# Nanobody substitutions against a putative DNA binding protein

The target is a putative DNA binding protein: MKYSRQEVARRIREARIARRMSQKALGDLVDMNSTAICRTETGQRTVTLEQAAAIAEVLGIDFGQLLGHSTDEILTPAGELRIMADRLLVIADVLDAATRTDTEESQP

The starting nanobody, numbered sequentially along the chain like the target: QVQLVESGGGLVRTGGSLRLSCAASGSGSRIYMVKWYRQAPGLQREWIATILSNGKTGYASSVEGRFTGSRENEETVYLYLNNLEPEDTAVYYCEVAIGPFRERYWGQGTQVTVSS

The two are predicted to dock like this:
């Protein structure tokens, strides 16, 4: 995460409330219990990039905006590249999880 | 170009049931997420349900327990509307997120009308 836990927390809470989505509904969708969502929204818990991406998609907000980028920054070529890089990291994490069975198959 | 078509709407009495469908066309891409919304006349569009490709679902409190989403196949998702009330009268829309970059596509809407 490029931004403070508190900045991300505020953006998640505001976006969820704007959608009239309960903490339970958000948690069910991103595989976090409602207590974990509450702690995330109060800045008491850090989210991974994978969790942040899932939350952004569920809430229908731009991933760059969740990470603290302004709208002006998002519209620049450099800002777009930074957002694309963060999304590629999420995809890489998903691919790593999918390939862990290959690691298990290589046991002596 | 992907296009979404919602169907299954209609007129039903209070307490009745309907099955809405959201079908993608012009796409061979895997659907990652389907969101359902509704918009009553004069009101803002309201999120009501999300169905993920991994089977997880989430519902707005206004419909939880009455509405159930399910995936029929890679291109079609259903939303079952049970115990309908006049307040459920709205145009229902689906939005899908497709592929690793989660491109979003909207349908044109289907009308649901619940009579007293």
């Amino acid at each position: 995460m490029k931004y403070s836990r508190q900045e991300v927390a505020r953006r998640i809470r505001e976006a969820r409330i704007a959608r009239r989505m309960s903490q339970k509904a958000l948690g069910d969708l991103v595989d976090m219990n409602s207590t974990a969502i509450c702690r995330t929204e109060t800045g008491q818990r850090t989210v991974t990039l994978e969790q942040a991406a899932a939350i952004a998609e569920v809430l229908g907000i731009d991933f760059g905006q969740l990470l603290g980028h302004s709208t002006d920054e998002i519209l620049t070529p450099a800002g777009e590249l930074r957002i694309m890089a963060d999304r590629l990291l999420v995809i890489a994490d998903v691919l790593d999880a999918a390939t862990r069975t290959d690691t298990e198959e290589s046991q002596p | 170009q992907v296009q979404l078509v919602e169907s299954g709407g209609g007129l039903v009495r209070t307490g009745g049931s309907l099955r809405l469908s959201c079908a993608a066309s012009g796409s061979g891409s895997r659907i990652y997420m389907v969101k359902w919304y509704r918009q009553a006349p004069g009101l803002q569009r309201e999120w009501i349900a999300t169905i993920l490709s991994n089977g997880k679902t989430g519902y707005a409190s206004s419909v939880e327990g009455r509405f159930t989403g399910s995936r029929e196949n890679e291109e079609t998702v259903y939303l079952y509307l049970n115990n309908l009330e006049p307040e459920d009268t709205a145009v229902y829309y689906c939005e899908v997120a497709i592929g690793p970059f989660r491109e979003r596509y909207w349908g044109q809407g289907t009308q649901v009308t619940v009579s007293s």

All structures and binding effects here are computational predictions, with no experimental measurements behind them.

## CDR2 and its neighbours around the target's Leu29

The first candidate has alanine in place of the binder's Gly58, a CDR2 residue that just grazes the target's Leu29. If we introduce it, what we see is looser predicted binding. The complex can no longer be modelled with confidence, so there may be too little room here even for a methyl group. The starting design remains the template, the best design so far on which each candidate is built.

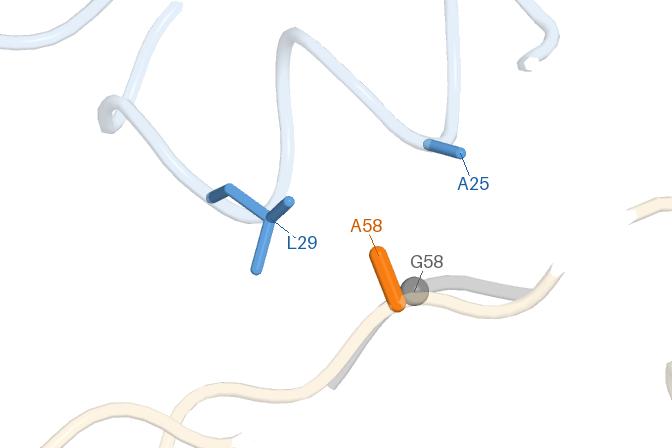
Alanine in place of Gly58 near target Ala25 and Leu29, with the old side chain gray, the new one orange and the target's residues blue. In every panel, a dashed line is a polar contact in that particular model; the description keeps to bonds found in a majority of the models.

Next come phenylalanine in place of Tyr32, which rests on target Glu57 from CDR1, and asparagine in place of Thr50, which rests on target Leu29 from CDR2. Predicted affinity worsens, and no dependable pose emerges. Losing the tyrosine hydroxyl or setting a polar amide against leucine could each be responsible. Neither is kept.

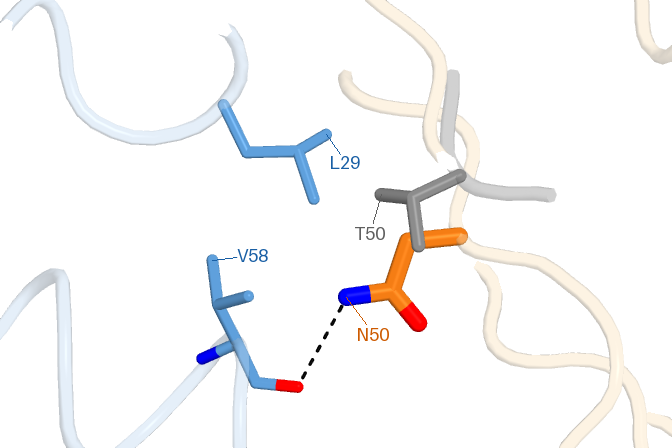
Asparagine in place of Thr50, with target Leu29 and Val58.

The binder's Lys56 lies against target Asp31 and forms a salt bridge with it. If arginine is introduced in its place, binding is predicted to improve. Arg56 keeps those contacts, spreads over target Asp28 and Leu29, and hydrogen-bonds to the Asp28 backbone. Its broad guanidinium group probably reaches partners that lysine's single amine cannot serve at once. This becomes the template.

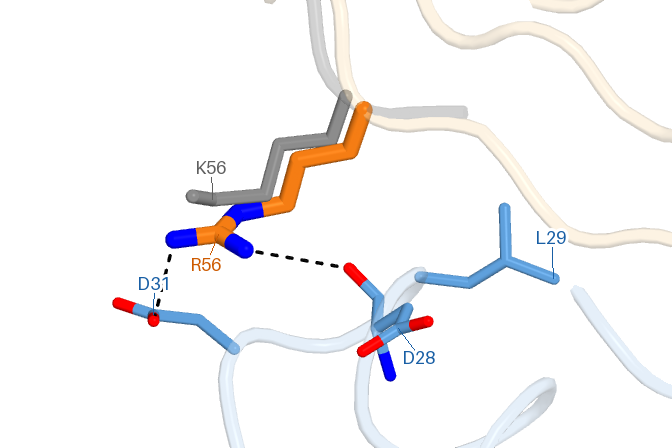
Arginine in place of Lys56, with target Asp28, Leu29 and Asp31.

Now take isoleucine in place of Gly58, which brushes target Ala25 and Leu29, and lysine in place of CDR3's Arg102, which in this template only skims target Glu57. What we see is much looser predicted binding, with no reliable placement. Crowding at binder position 58 would fit the alanine result, though the lysine may contribute. Both are dropped.

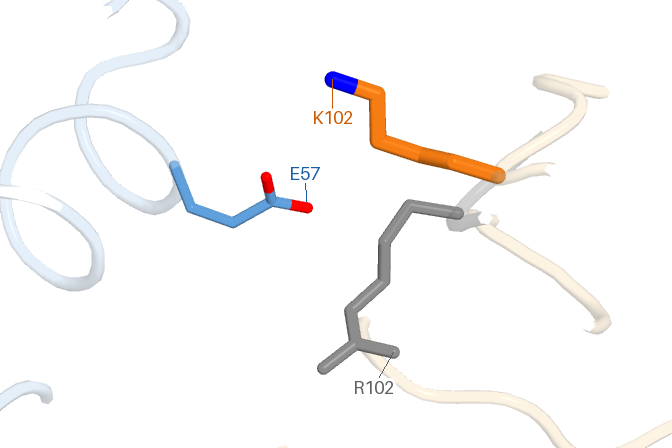
Lysine in place of Arg102 near target Glu57, overlaid on the template's pose.

The binder's Thr50 and Leu52 both press on target Leu29, and this candidate puts isoleucine in place of the first and phenylalanine in place of the second. Modelled affinity falls sharply, and the binding mode becomes uncertain. Hydrophobic groups generally suit a leucine, but these two may be too bulky together. The template stands.

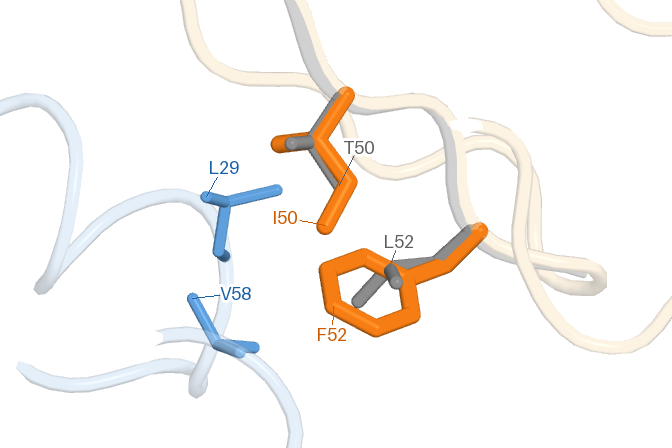
Isoleucine in place of Thr50 and phenylalanine in place of Leu52, overlaid on the template's pose by target Leu29 and Val58.

## Loop positions in and around the contact patch

Arg104 in the binder's CDR3 has no steady contact with the target. With lysine in its place, binding is expected to improve. Lys104 makes no steady contact either, so the contacts do not explain the gain. It is carried into the template.

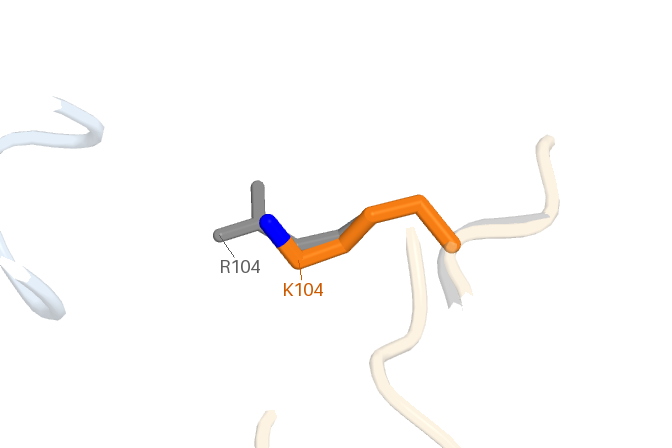
Lysine in place of Arg104, with no target residue close enough to draw.

The binder's Asn54, in CDR2, also has no lasting partner. If we put phenylalanine in its place, we see looser predicted binding. The ring does settle on target Val90 and Asp93, but binder Lys35 now sits close to target Arg19. Repulsion between those positive charges may outweigh the added packing, and the substitution is discarded.

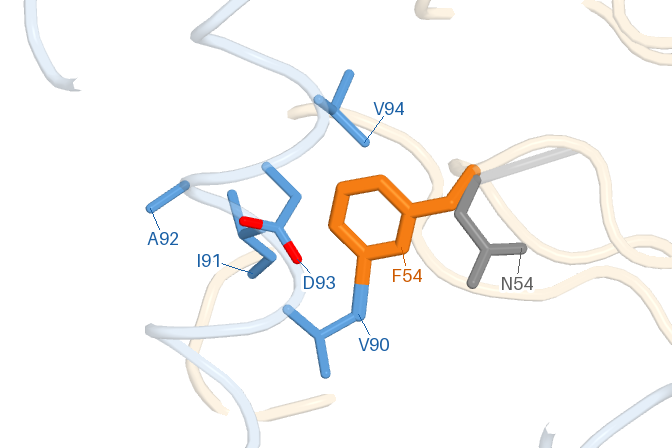
Phenylalanine in place of Asn54, with target Val90 through Val94.

Another candidate has tyrosine in place of that same Asn54, plus leucine in place of Thr57, which lightly touches target Asp28 and Leu29. Predicted affinity is much worse, and the pose is too uncertain to read. A ring at binder position 54 may again be unwelcome, but the leucine's share is unknown. Neither is retained.

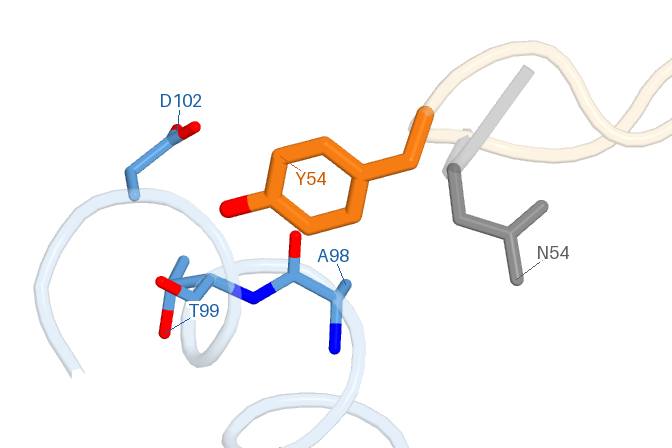
Tyrosine in place of Asn54, overlaid on the template's pose near target Ala98, Thr99 and Asp102.

Phenylalanine in place of Gly58, beside target Ala25 and Leu29, comes with valine in place of Pro100, a CDR3 residue without steady contact. If both are introduced, binding is predicted to weaken greatly. No convincing complex results. The ring probably cannot fit against the target helix, and removing proline might also loosen CDR3. The template is unchanged.

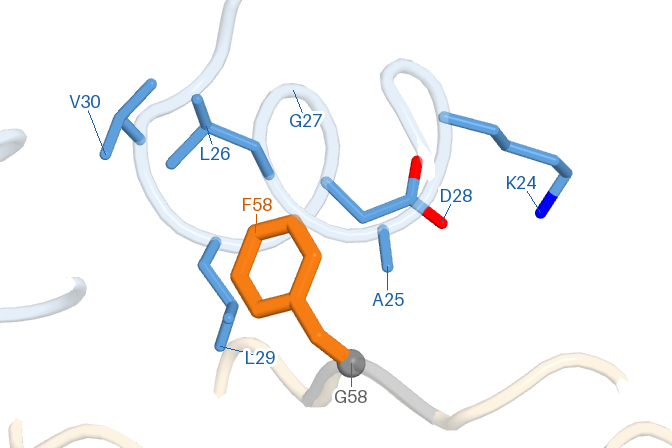
Phenylalanine in place of Gly58, overlaid on the template's pose beside target Lys24 through Val30.

Phenylalanine in place of Gly58 is also paired with threonine in place of Arg56, which holds the target's Asp28 backbone, Leu29 and Asp31. Here we see far looser computed binding, again without a trustworthy pose. Threonine cannot form the salt bridge, which plausibly compounds the crowding from the ring. Both are set aside.

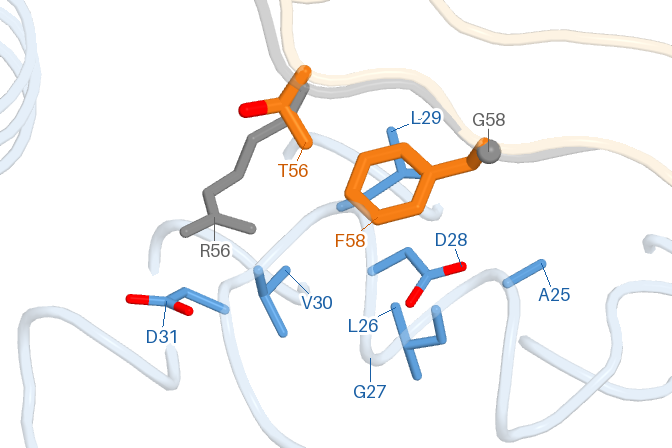
Threonine in place of Arg56 and phenylalanine in place of Gly58, overlaid on the template's pose along target Ala25 through Asp31.

Over in CDR1, we try aspartate in place of the binder's Gly28, which has no regular contact with the target. Predicted affinity is roughly maintained. The aspartate finds no partner either, so its charge seems to matter little here. The template keeps glycine.

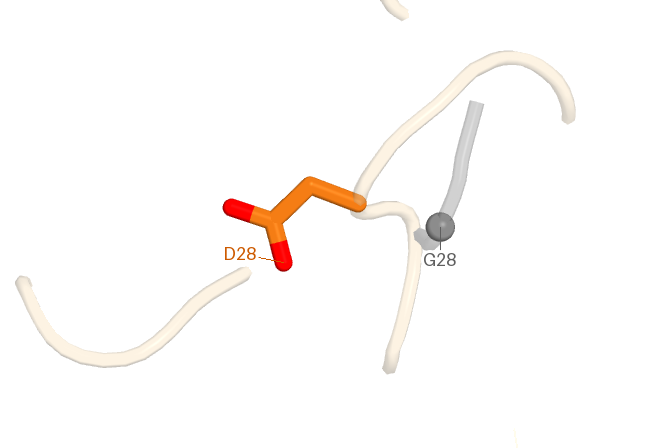
Aspartate in place of Gly28, with no target residue close enough to draw.

## The CDR2 face opposite Ala25 and Leu29

The binder's Leu52 sits against target Leu29. If isoleucine is introduced in its place, binding is predicted to improve. Ile52 keeps that contact, and binder Lys35 regains the packing on target Val58 that it had in the starting design. Isoleucine has the same size but branches nearer the backbone, which may let the surfaces seat more closely. This is the new template.

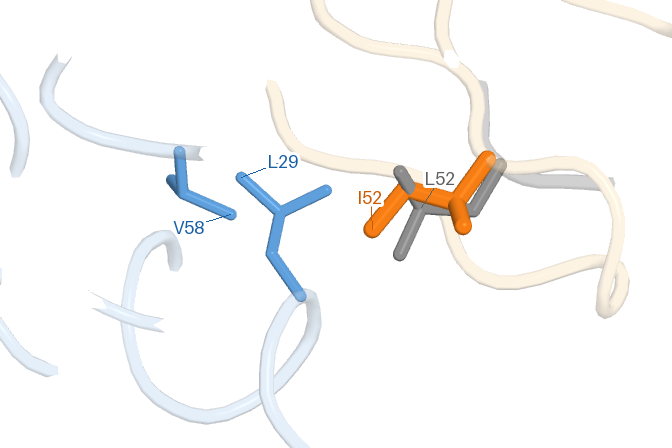
Isoleucine in place of Leu52, with target Leu29 and Val58.

The binder's Gly58 still skims target Ala25 and Leu29. If we introduce valine in its place, with nothing else changed, we see much looser predicted binding. The model cannot settle on a pose, which supports the idea that bulk here alone disrupts the fit. Glycine stays.

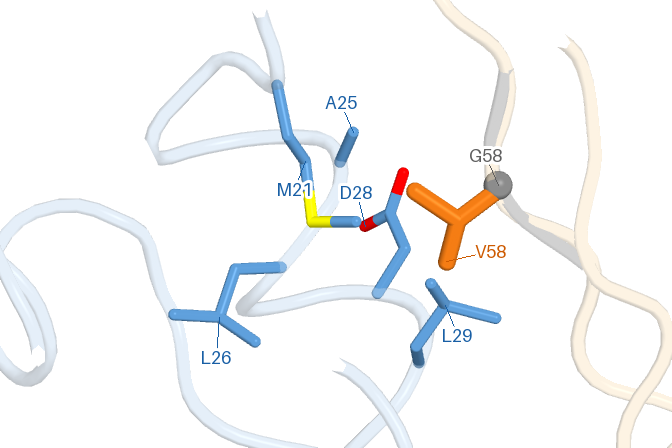
Valine in place of Gly58, overlaid on the template's pose near target Met21, Ala25 and Leu29.

Glutamate in place of Gly58 puts a flexible, charged side chain at the same spot by target Ala25 and Leu29. Computed affinity is much worse, with no credible docking arrangement. Nearby target Asp28 might repel it, but lack of space is the simpler explanation, since uncharged replacements also fare poorly. It is not adopted.

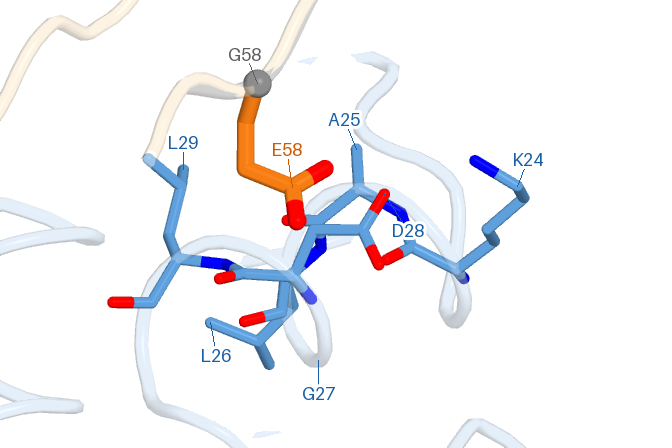
Glutamate in place of Gly58, overlaid on the template's pose beside target Lys24 through Leu29.

## The loops facing the target's Glu57 and Asp31

This candidate has asparagine in place of CDR1's Arg30, which has no steady contact, and arginine in place of Pro100, which now grazes target Ile91. With both introduced, binding is expected to improve. Asn30 stays out of contact, while Arg100 forms salt bridges with target Glu50 and Glu57 and lies against Glu57, a residue that binder Arg102 lets go of.

Binder Tyr32 also gains a hydrogen bond to Glu57, and binder Phe101 settles on target Ala53 and Arg87. A positive charge between the glutamates is the likeliest reason, though neither substitution is tested alone. Both enter the template.

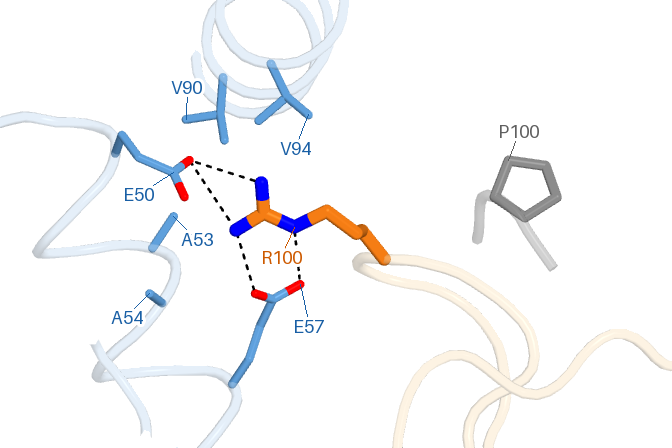
Arginine in place of Pro100, with target Glu50, Ala53, Ala54, Glu57, Val90 and Val94.

Next is histidine in place of Arg56, the partner of target Asp28, Leu29 and Asp31, with phenylalanine in place of Tyr59, which brushes target Ala25. What we see is looser predicted binding. Phe59 still brushes Ala25, and His56 touches Leu29 and Asp31 and hydrogen-bonds to the Leu29 backbone, but the Asp31 salt bridge is gone.

In CDR3, Arg100 loses its salt bridges and Phe101 leaves target Ala53, while Arg102 pairs with Glu57 again. Histidine, shorter and mostly neutral, is probably a poorer anchor. The template holds.

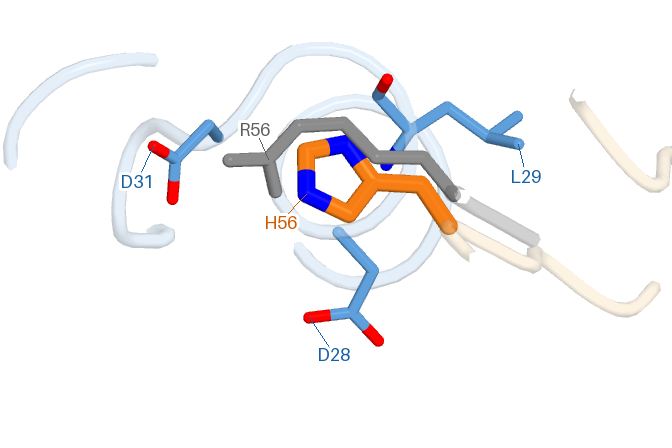
Histidine in place of Arg56, with target Asp28, Leu29 and Asp31.

We then try threonine in place of Met33, a CDR1 residue nestled against target Glu57 and Val58. Predicted affinity drops steeply. Thr33 hardly reaches Glu57, and the binder loses the Tyr32 hydrogen bond to Glu57, the Lys35 hydrogen bond to the Val58 backbone and the Arg100 salt bridge to Glu50. Methionine's long nonpolar chain apparently seats this whole region, and it stays.

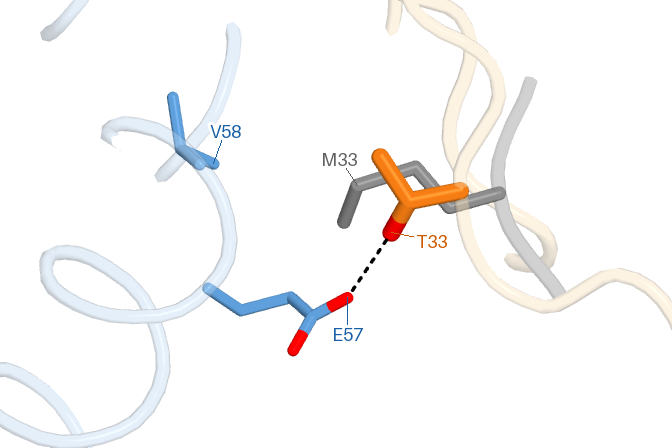
Threonine in place of Met33, with target Glu57 and Val58.

Threonine in place of Arg56, which grips target Asp28, Leu29 and Asp31, is combined with arginine in place of Thr57, which only grazes Asp28 and Leu29. If these are introduced, binding is predicted to weaken greatly. The pose shifts, and both new residues merely skim Asp28 and Leu29. Binder Arg100 loses its salt bridges and Phe101 leaves target Ala53, although Arg102 regains Glu57. An arginine one position along seems unable to do the same job. Neither is kept.

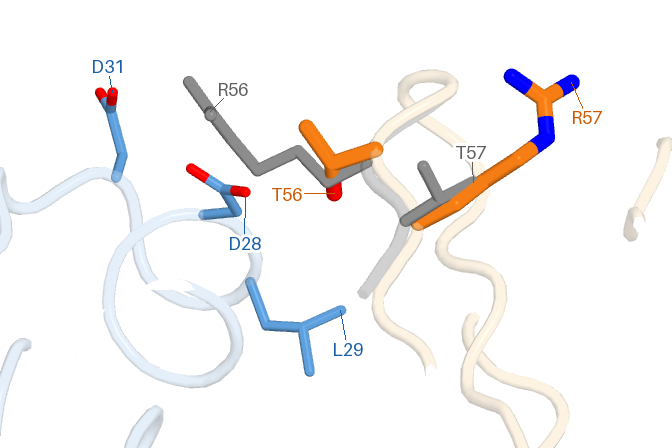
Threonine in place of Arg56 and arginine in place of Thr57, with target Asp28, Leu29 and Asp31.

Now consider valine in place of Tyr59, lightly touching target Ala25, and glycine in place of Arg100, which bridges target Glu50 and Glu57. We see much looser predicted binding. Val59 keeps the light touch, but Gly100 has no steady contact. Binder Tyr32 comes off Glu57, Lys35 loses its bond to the Val58 backbone, and Glu64 loses its salt bridge with target Lys24. Removing the arginine is the likelier cause, though valine may contribute. The template is retained.

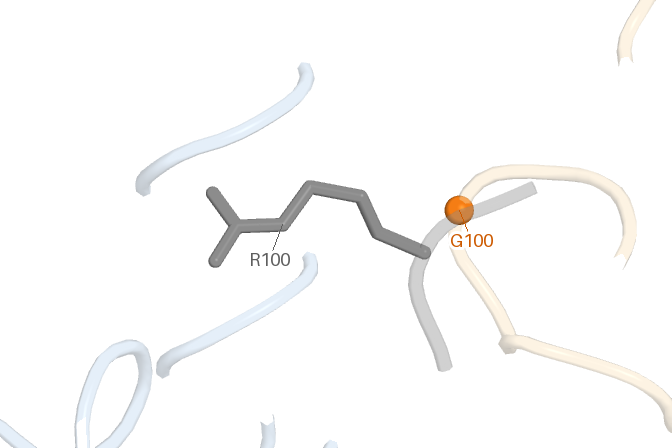
Glycine in place of Arg100, with no target residue close enough to draw.

## What this target wants from a binder

The best design carries Asn30, Ile52, Arg56, Arg100 and Lys104. It is predicted to bind far better than the start, with moderate confidence in its modelled interface.

Its sequence is: QVQLVESGGGLVRTGGSLRLSCAASGSGSNIYMVKWYRQAPGLQREWIATIISNGRTGYASSVEGRFTGSRENEETVYLYLNNLEPEDTAVYYCEVAIGRFREKYWGQGTQVTVSS

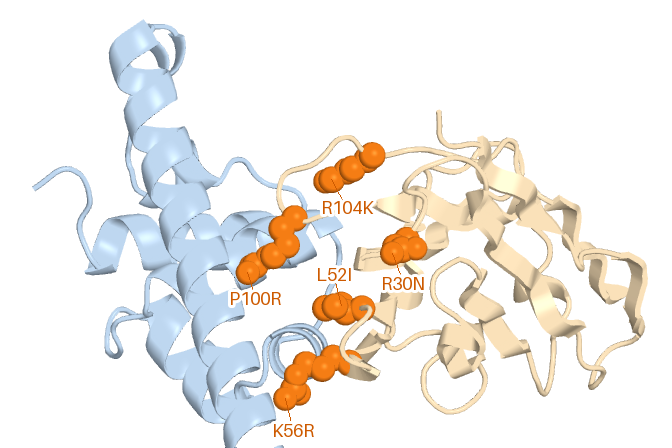
The final complex, with the target pale blue, the binder pale orange and the side chains that differ from the start as orange spheres.

The predictions favor long, positive side chains at the target's acidic sites: binder Arg56 for Asp31 and the Asp28 backbone, and binder Arg100 for Glu50 and Glu57. They also favor closely fitted packing, with binder Thr50 and Ile52 on target Leu29, and Met33 on target Glu57 and Val58.

Around these, binder Tyr32 hydrogen-bonds to Glu57, and Lys35 to the backbone of Glu57 and Val58. Binder Phe101 covers target Ala53, Arg87 and Val90, while the framework's Trp47 meets target Met21 and its Glu64 pairs with target Lys24.

On the binder, the predictions argue against replacing Gly58, shortening Met33, giving up Arg56 or Arg100, adding a ring at position 54, or enlarging positions 50 and 52 together. This surface appears to reward well-placed charge and a snug fit more than added bulk.